The target was a bacterial cobyrinic acid a,c-diamide synthase: MNTFIHIYKRFYIMSLKIITFANHKGGVSKTTSTASIGACMARMGKKVLLIDLDGQANLTLYFIPNEDEVQTSIFDSLVDGAPLLVKHIRENLDLVPSSLEMASAEIALTNLLAREQLLSRLLEPVKQNYDYILIDCPPSLGIVTTNAFLAADEIIVPMTPELLPLKGMRMLDSFVSTLQRVKPNLRLGGVFIARFNHRKLNKVVEQAVKSRYETITMQTRIRENIALAESAGSGQSIFEYDPQSNGAKDYQALTEEIISRNQ

The starting binder was a nanobody of 116 residues: EVQLVESGGGLVQAGGSLRLSCAASGSISSIYSMGWYRQAPGKQRVVVASINSRGSTKYSNSVKGRFTISRDNAKNTVYLQMNSLKPEDTAVYYCWLLDRSLNAYWGQGTQVTVSS

Predicted structure:
Amino acid sequence: MNTFIHIYKRFYIMSLKIITFANHKGGVSKTTSTASIGACMARMGKKVLLIDLDGQANLTLYFIPNEDEVQTSIFDSLVDGAPLLVKHIRENLDLVPSSLEMASAEIALTNLLAREQLLSRLLEPVKQNYDYILIDCPPSLGIVTTNAFLAADEIIVPMTPELLPLKGMRMLDSFVSTLQRVKPNLRLGGVFIARFNHRKLNKVVEQAVKSRYETITMQTRIRENIALAESAGSGQSIFEYDPQSNGAKDYQALTEEIISRNQ
Amino acid sequence: EVQLVESGGGLVQAGGSLRLSCAASGSISSIYSMGWYRQAPGKQRVVVASINSRGSTKYSNSVKGRFTISRDNAKNTVYLQMNSLKPEDTAVYYCWLLDRSLNAYWGQGTQVTVSS
Repeated sequence: MNTFIHIYKRFYIMSLKIITFANHKGGVSKTTSTASIGACMARMGKKVLLIDLDGQANLTLYFIPNEDEVQTSIFDSLVDGAPLLVKHIRENLDLVPSSLEMASAEIALTNLLAREQLLSRLLEPVKQNYDYILIDCPPSLGIVTTNAFLAADEIIVPMTPELLPLKGMRMLDSFVSTLQRVKPNLRLGGVFIARFNHRKLNKVVEQAVKSRYETITMQTRIRENIALAESAGSGQSIFEYDPQSNGAKDYQALTEEIISRNQ
Repeated sequence: EVQLVESGGGLVQAGGSLRLSCAASGSISSIYSMGWYRQAPGKQRVVVASINSRGSTKYSNSVKGRFTISRDNAKNTVYLQMNSLKPEDTAVYYCWLLDRSLNAYWGQGTQVTVSS
């Protein structure tokens, strides 16, 4: 009886985790990573909501290439306080789309009290529907990114292996430190290298990232892979487009690493 | 302190209509948005419709064309007119209000049952 009770008490209780993918610098594979990790989690049976906060709407276009199908976006929620209108994309995978109107979001939020917490409030009614919420924020450090950070449990930073990555990271570190006054537990939860190749510079940047961020540096790197760019243009995840690609293998490994760290 | 009270639920046959009401009372600051969620047994809570302070409305795809949200500012009341009801509309319907200080308020819910 006691041994039998111990076995049944090993229930895995999955709690919601909200992850914001961010970098101050554009072009760092942030959108590809958000889409690929979200698709991977959904394929693993996790209930996933993607949120596109970027005015370029690249995450939205990844899954909804016809812009005429997006009549309501996150902008309407941020301007009007409307509930999040969620689009179903794949089994276990939903999306709150963005639009070009997000370029005006800072002006629209002027004079709203507690405006930095609006996304967190809009998420409350739907949190119980998901195991993971993944937020793709713009490459700026303004009120939209503040909303993404204050809604998140952790921030994951994709980086490309370019010459001056650590100087740009100091601005992001400072931004996080400022927000810790409102959300004391806010932390960078992970840093990983995307578009990795075997050039000497990539290895130098990798070593600098590991030295700077130590245990929050993720073990998985995402190799440079043309299939990742092709999948985005096709409206398919890398797992649908080319499941045997290095991109699919690397994002599978990265997703497993993220899930294991959140347990 | 704001209280939301829903009414108008009940049992109706498929194809029928119901009108839900949600009356807001108490010390109401400026209203940012009001709306309706629903939750069927064993299912996720999902948005149905919303209306902002300017009267702009939004609907989920599952109810667009069949449901109409409206408000009466003089009575601080929001309505949901539900036409062409289907068995899949069976749920507890919750009124929701977000004020401009970002305080959220919920009603206790009203049951809508649509029989085939």

The site ran from the target's acidic Asp76 and Asp80, across a loop bearing Gly81, Pro83 and Leu85, to a helix presenting Leu118, Arg121 and Pro125. The binder's CDR1 and CDR2 faced the acidic end, its CDR3 reached the helix, and its framework covered target Pro83 and Pro125. Numbering is sequential along each chain and follows no antibody scheme.

Each round altered the incumbent, the best design so far. All structures and outcomes are computed predictions, untested by experiment.

## Round 1: positions 56, 58 and 101

The binder received lysine in place of Ser56, tyrosine in place of Lys58 and arginine in place of Ser101, and was predicted to bind more tightly than the start.

Lys58 had lain against target Thr72 and formed a salt bridge with Asp76. Lys56 now supplied that bridge, from a previously idle position. Tyr58 spread over target Thr72, Ala82, Leu85 and both aspartates, hydrogen bonding to each acid, while Arg101 found no steady partner. Keeping the charge pair while covering more surface probably helped, though no substitution was isolated. All three were carried forward.

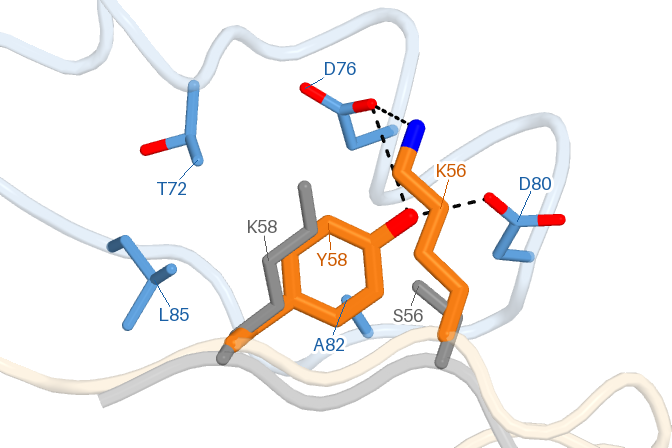
Binder Lys56 and Tyr58 (orange) in place of serine and lysine (gray), with target Thr72, Asp76, Asp80 and Leu85 (blue). Only one of the repeated predictions is pictured each time, with dashes for its possible hydrogen bonds; the text counts only contacts that most of the models share.

## Round 2: position 32

Next came asparagine in place of the binder's Tyr32: predicted binding went down sharply.

The tyrosine had hydrogen bonded to the target backbone at Leu78 and Val79, with its ring against residues 79 to 81, Leu112 and Leu118. Asparagine may have been too short to compensate, but the variant could not be placed reliably. Tyr32 stayed.

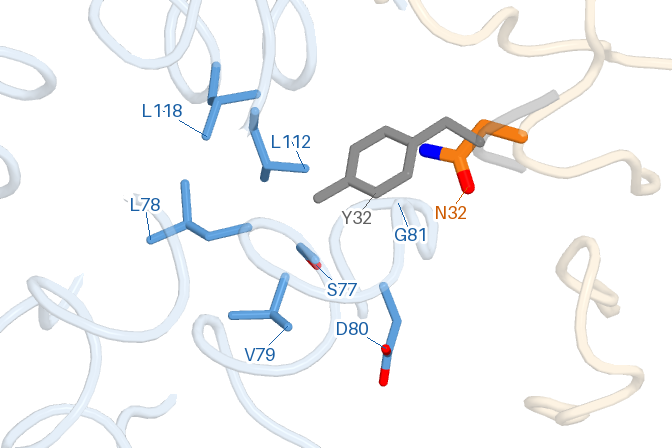
Asparagine in place of binder Tyr32, with target Leu78, Val79, Leu112 and Leu118.

## Round 3: position 102

When the binder took on proline in place of Leu102, its modelled engagement with the target was enhanced.

Proline kept the leucine's contacts with target Ala114, Leu118 and Arg121, traded Leu112 for Gln117, and recovered the starting design's backbone hydrogen bond to Arg121. Elsewhere, binder Gln39 bonded to target Gln128, binder Trp96 reached target Pro125, and binder Asn52 switched to the backbone of target Asp80. Proline restricts the main chain and may have steadied CDR3. It joined the incumbent.

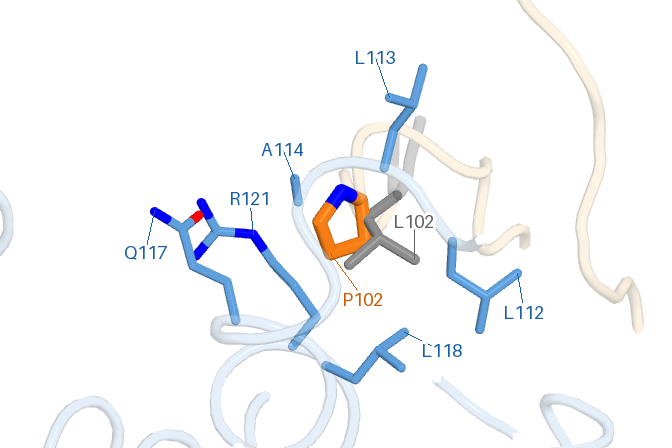
Proline in place of binder Leu102, with target Ala114, Gln117, Leu118 and Arg121.

## Round 4: position 32

With arginine in place of the binder's Tyr32, computed affinity rose.

Arginine preserved the hydrogen bonds to the target backbone at Leu78 and Val79 but gave up the ring's packing. A positive charge might suit this acidic neighbourhood, yet no new salt bridge appeared, and the contacts left the gain unexplained. Arg32 was kept.

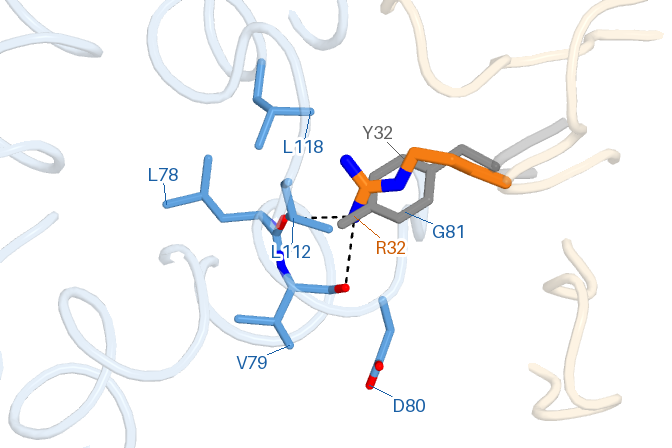
Arginine in place of binder Tyr32, with target Leu78, Val79 and Asp80.

## Round 5: positions 56, 58 and 102

For predicted binding, isoleucine in place of both Lys56 and Tyr58, with leucine in place of Pro102, was severely detrimental.

No dependable pose emerged. Isoleucine could reproduce neither the binder lysine's salt bridges to target Asp76 and Asp80 nor the tyrosine's hydrogen bonds to them. Leucine also reversed the favourable change of round 3, so the blame could not be apportioned. The incumbent stood.

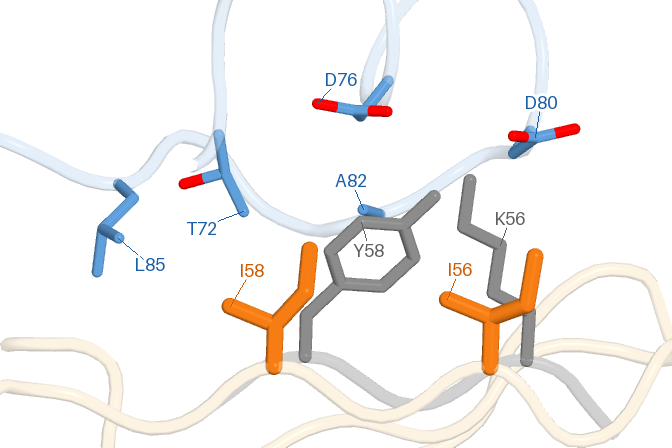
Isoleucines in place of binder Lys56 and Tyr58, with target Thr72, Asp76 and Asp80.

## Round 6: position 52

Lysine in place of the binder's Asn52 was evaluated, and the result was predicted to bind far more loosely than the incumbent.

A hydrogen bond to the backbone of target Asp80 gave way to packing and a salt bridge with that residue. However, binder Arg54 lost its own bridge to the same acid. With binder Lys56 also there, another cation probably competed for a carboxylate already well served. Asn52 remained.

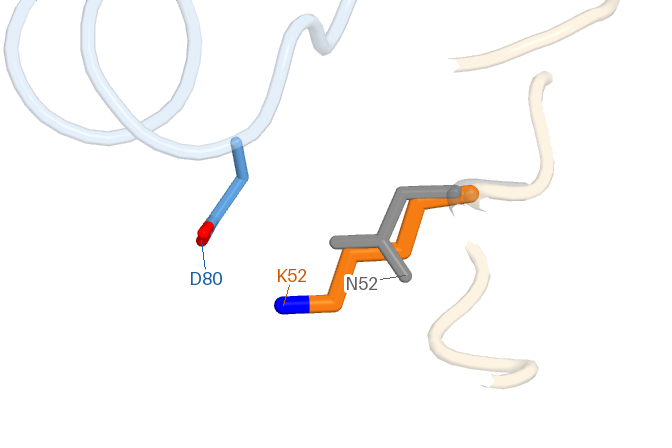
Lysine in place of binder Asn52, with target Asp80.

## Round 7: position 58

Then came glycine in place of the binder's Tyr58: modelled binding dropped steeply.

Glycine lost the packing on target Thr72, Ala82 and Leu85 and every contact with the two aspartates. Binder Asn52 also let go of the target backbone. This single substitution showed the value of the side chain, although added flexibility may have contributed. Tyr58 was retained.

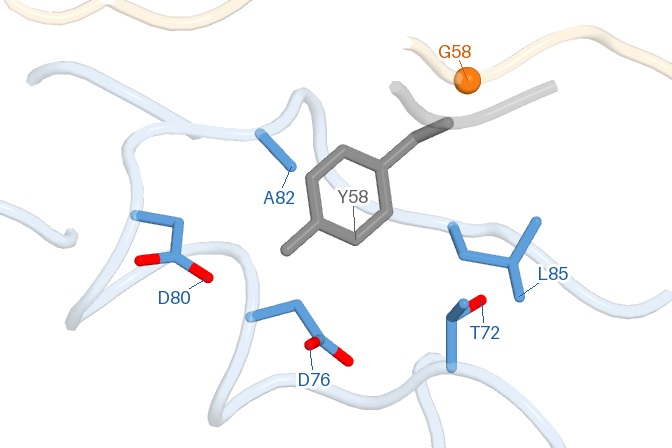
Glycine in place of binder Tyr58, with target Thr72, Asp76, Asp80, Ala82 and Leu85.

## Round 8: positions 32, 96 and 103

When the binder took on alanine in place of Arg32, leucine in place of Trp96 and tryptophan in place of Asn103, its expected engagement was greatly impaired.

Alanine lost the arginine's hydrogen bonds. Trp96 had covered target Pro83, Leu122 and Pro125, whereas leucine reached only Pro125, and the new tryptophan merely grazed target Arg121 and Glu124. The binder shifted, its Ser33 leaving target Gly81 and its Tyr37 leaving target Pro83. A weakened hydrophobic centre was plausible, but the substitutions were not separated. None was kept.

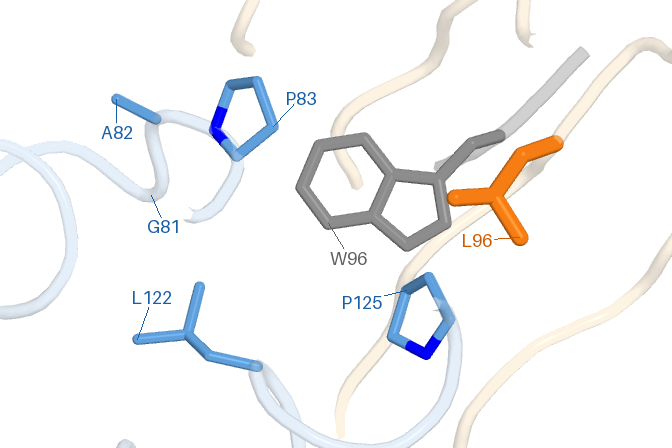
Leucine in place of binder Trp96, with target Pro83, Leu122 and Pro125.

## Round 9: positions 50, 101 and 102

With leucine in place of Ser50, tyrosine in place of Arg101 and tryptophan in place of Pro102, the binder's predicted affinity fell heavily.

Ser50 had rested on target Pro83 and Pro102 against the target helix, while Arg101 hardly made contact. Larger side chains may have crowded the two packed positions, but without a trustworthy pose that remained conjecture. The incumbent was unchanged.

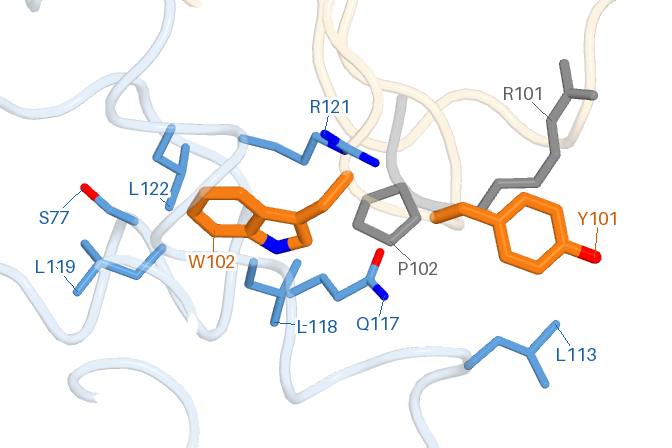
Binder Tyr101 and Trp102 in place of arginine and proline, laid onto the earlier design's pose, with target Leu113, Gln117, Leu118 and Arg121.

## Round 10: position 101

For computed binding, methionine in place of the binder's Arg101 was about neutral.

Arginine had only brushed target Ala114, and methionine brushed both Leu113 and Ala114. Charge seemed to matter little at so peripheral a position, and Arg101 stayed.

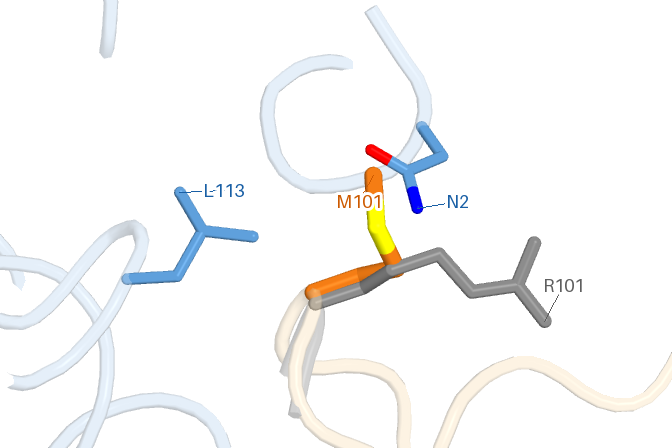
Methionine in place of binder Arg101, with target Asn2 and Leu113.

## Round 11: position 98

Glutamate in place of the binder's Leu98 was tried, giving a much looser predicted binder than the incumbent.

The leucine had only lightly touched target Gly81, Arg121 and Leu122, yet the variant had no convincing pose. A carboxylate here may have been stripped of water without adequate compensation, despite the nearby arginine. It was discarded.

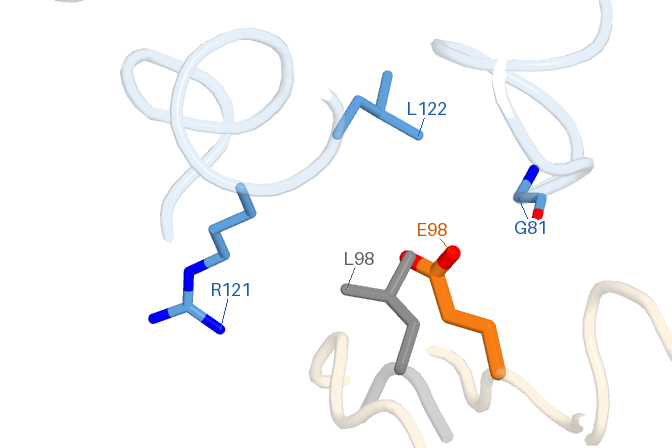
Glutamate in place of binder Leu98, with target Gly81, Arg121 and Leu122.

## Round 12: position 98

Glutamine in place of the binder's Leu98 followed: predicted binding went far down.

Glutamine still skimmed target Gly81 and Leu122, but binder Trp96 came off the latter, and binder Gln39 and Asn52 lost their hydrogen bonds. Since a neutral amide also fared badly, charge alone seemed an insufficient explanation, and the position probably needed a nonpolar side chain. Leu98 remained.

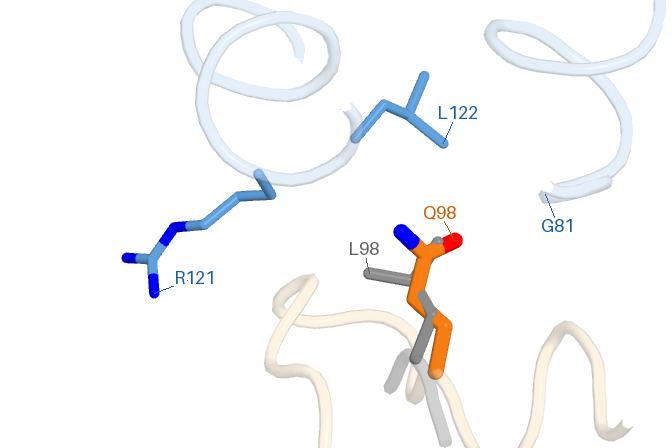
Glutamine in place of binder Leu98, with target Gly81, Arg121 and Leu122.

## Round 13: position 103

When the binder took on glutamine in place of Asn103, its modelled engagement was essentially preserved.

Both amides made only glancing contact with target Arg121, so the extra methylene bought nothing. The incumbent kept Asn103.

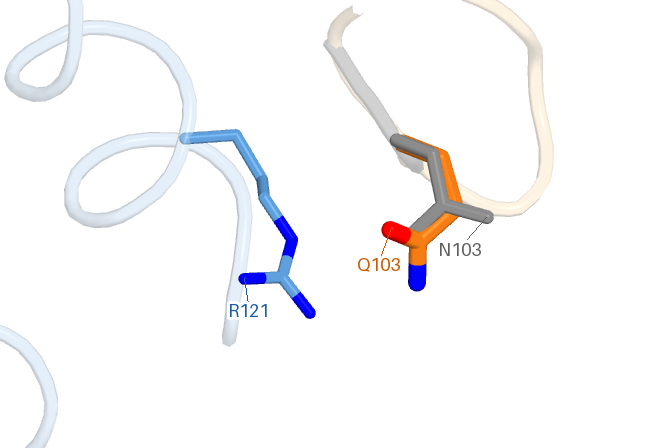
Glutamine in place of binder Asn103, with target Arg121.

## Round 14: position 32

With glutamate in place of the binder's Arg32, predicted affinity rose.

The hydrogen bonds to target Leu78 and Val79 disappeared, leaving faint contact with Asp80, Gly81 and Arg115. Binder Leu98 gained packing on target Leu118, while binder Ser33, Val47 and Trp106 each lost a packing contact. Attraction to target Arg115 was conceivable, but no salt bridge formed. Both charges had now brought gains where asparagine had not, which the contacts did not explain. Glu32 was carried forward.

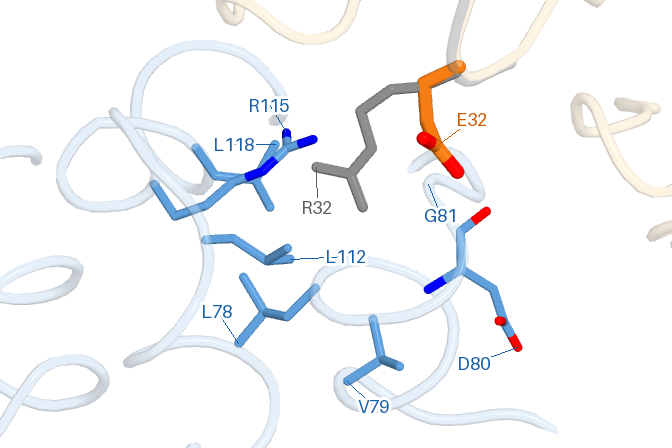
Glutamate in place of binder Arg32, with target Leu78, Val79, Asp80, Gly81 and Arg115.

## Round 15: position 103

For expected binding, glutamine in place of the binder's Asn103, now alongside Glu32, was again roughly neutral.

As before, either side chain scarcely reached target Arg121, and Asn103 stayed.

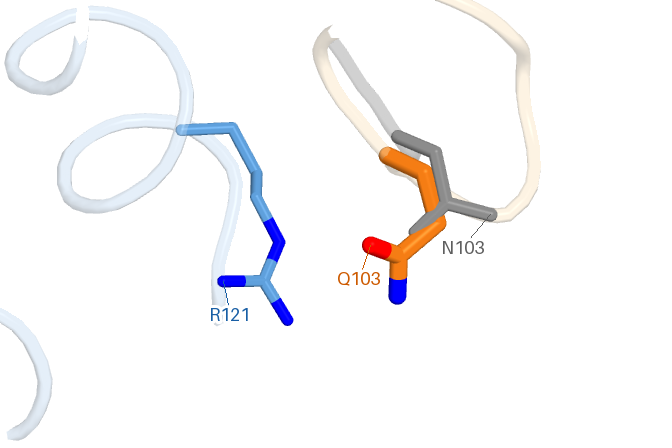
Glutamine in place of binder Asn103, beside target Arg121.

## The resulting design and the target's preferences

The best design came from round 14 and was predicted to bind far better than the start, with a confidently modelled interface. It carried Glu32, Lys56, Tyr58, Arg101 and Pro102: EVQLVESGGGLVQAGGSLRLSCAASGSISSIESMGWYRQAPGKQRVVVASINSRGKTYYSNSVKGRFTISRDNAKNTVYLQMNSLKPEDTAVYYCWLLDRRPNAYWGQGTQVTVSS

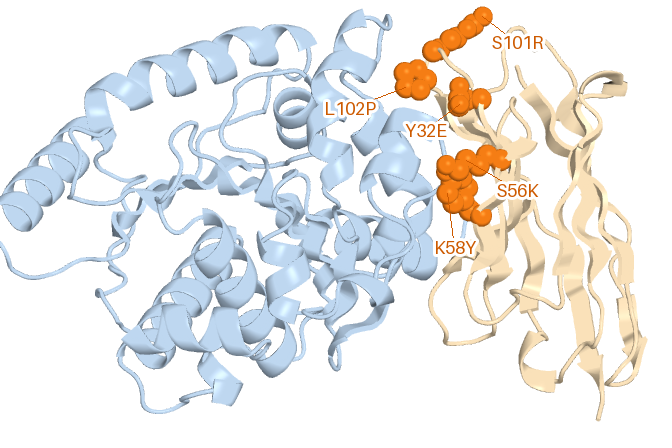
The final complex, with the target pale blue, the binder pale orange and side chains that differ from the start as orange spheres.

The predictions favoured a hydrophobic centre, with binder Tyr37, Val47 and Trp96 around target Pro83 and a nonpolar residue at binder position 98. At the target's aspartates they favoured the binder's cationic Arg54 and Lys56 beside a neutral Asn52. They also favoured its aromatic Tyr58, which in the final model retained only its packing on target Thr72 and Leu85. Along the target helix they preferred a compact proline at binder position 102, with the binder's Gln39, Gln44 and Arg45 hydrogen bonding to target Gln128 and Asn129.

Binder positions 101 and 103 tolerated the single substitutions tried, and position 32 did best with glutamate, for unclear reasons. The models disfavoured asparagine at 32, lysine at 52, glycine at 58 and polar residues at 98. Less certainly, because those substitutions came in groups, they argued against isoleucines facing the acids, a smaller side chain at 96 and extra bulk at 50 and 102.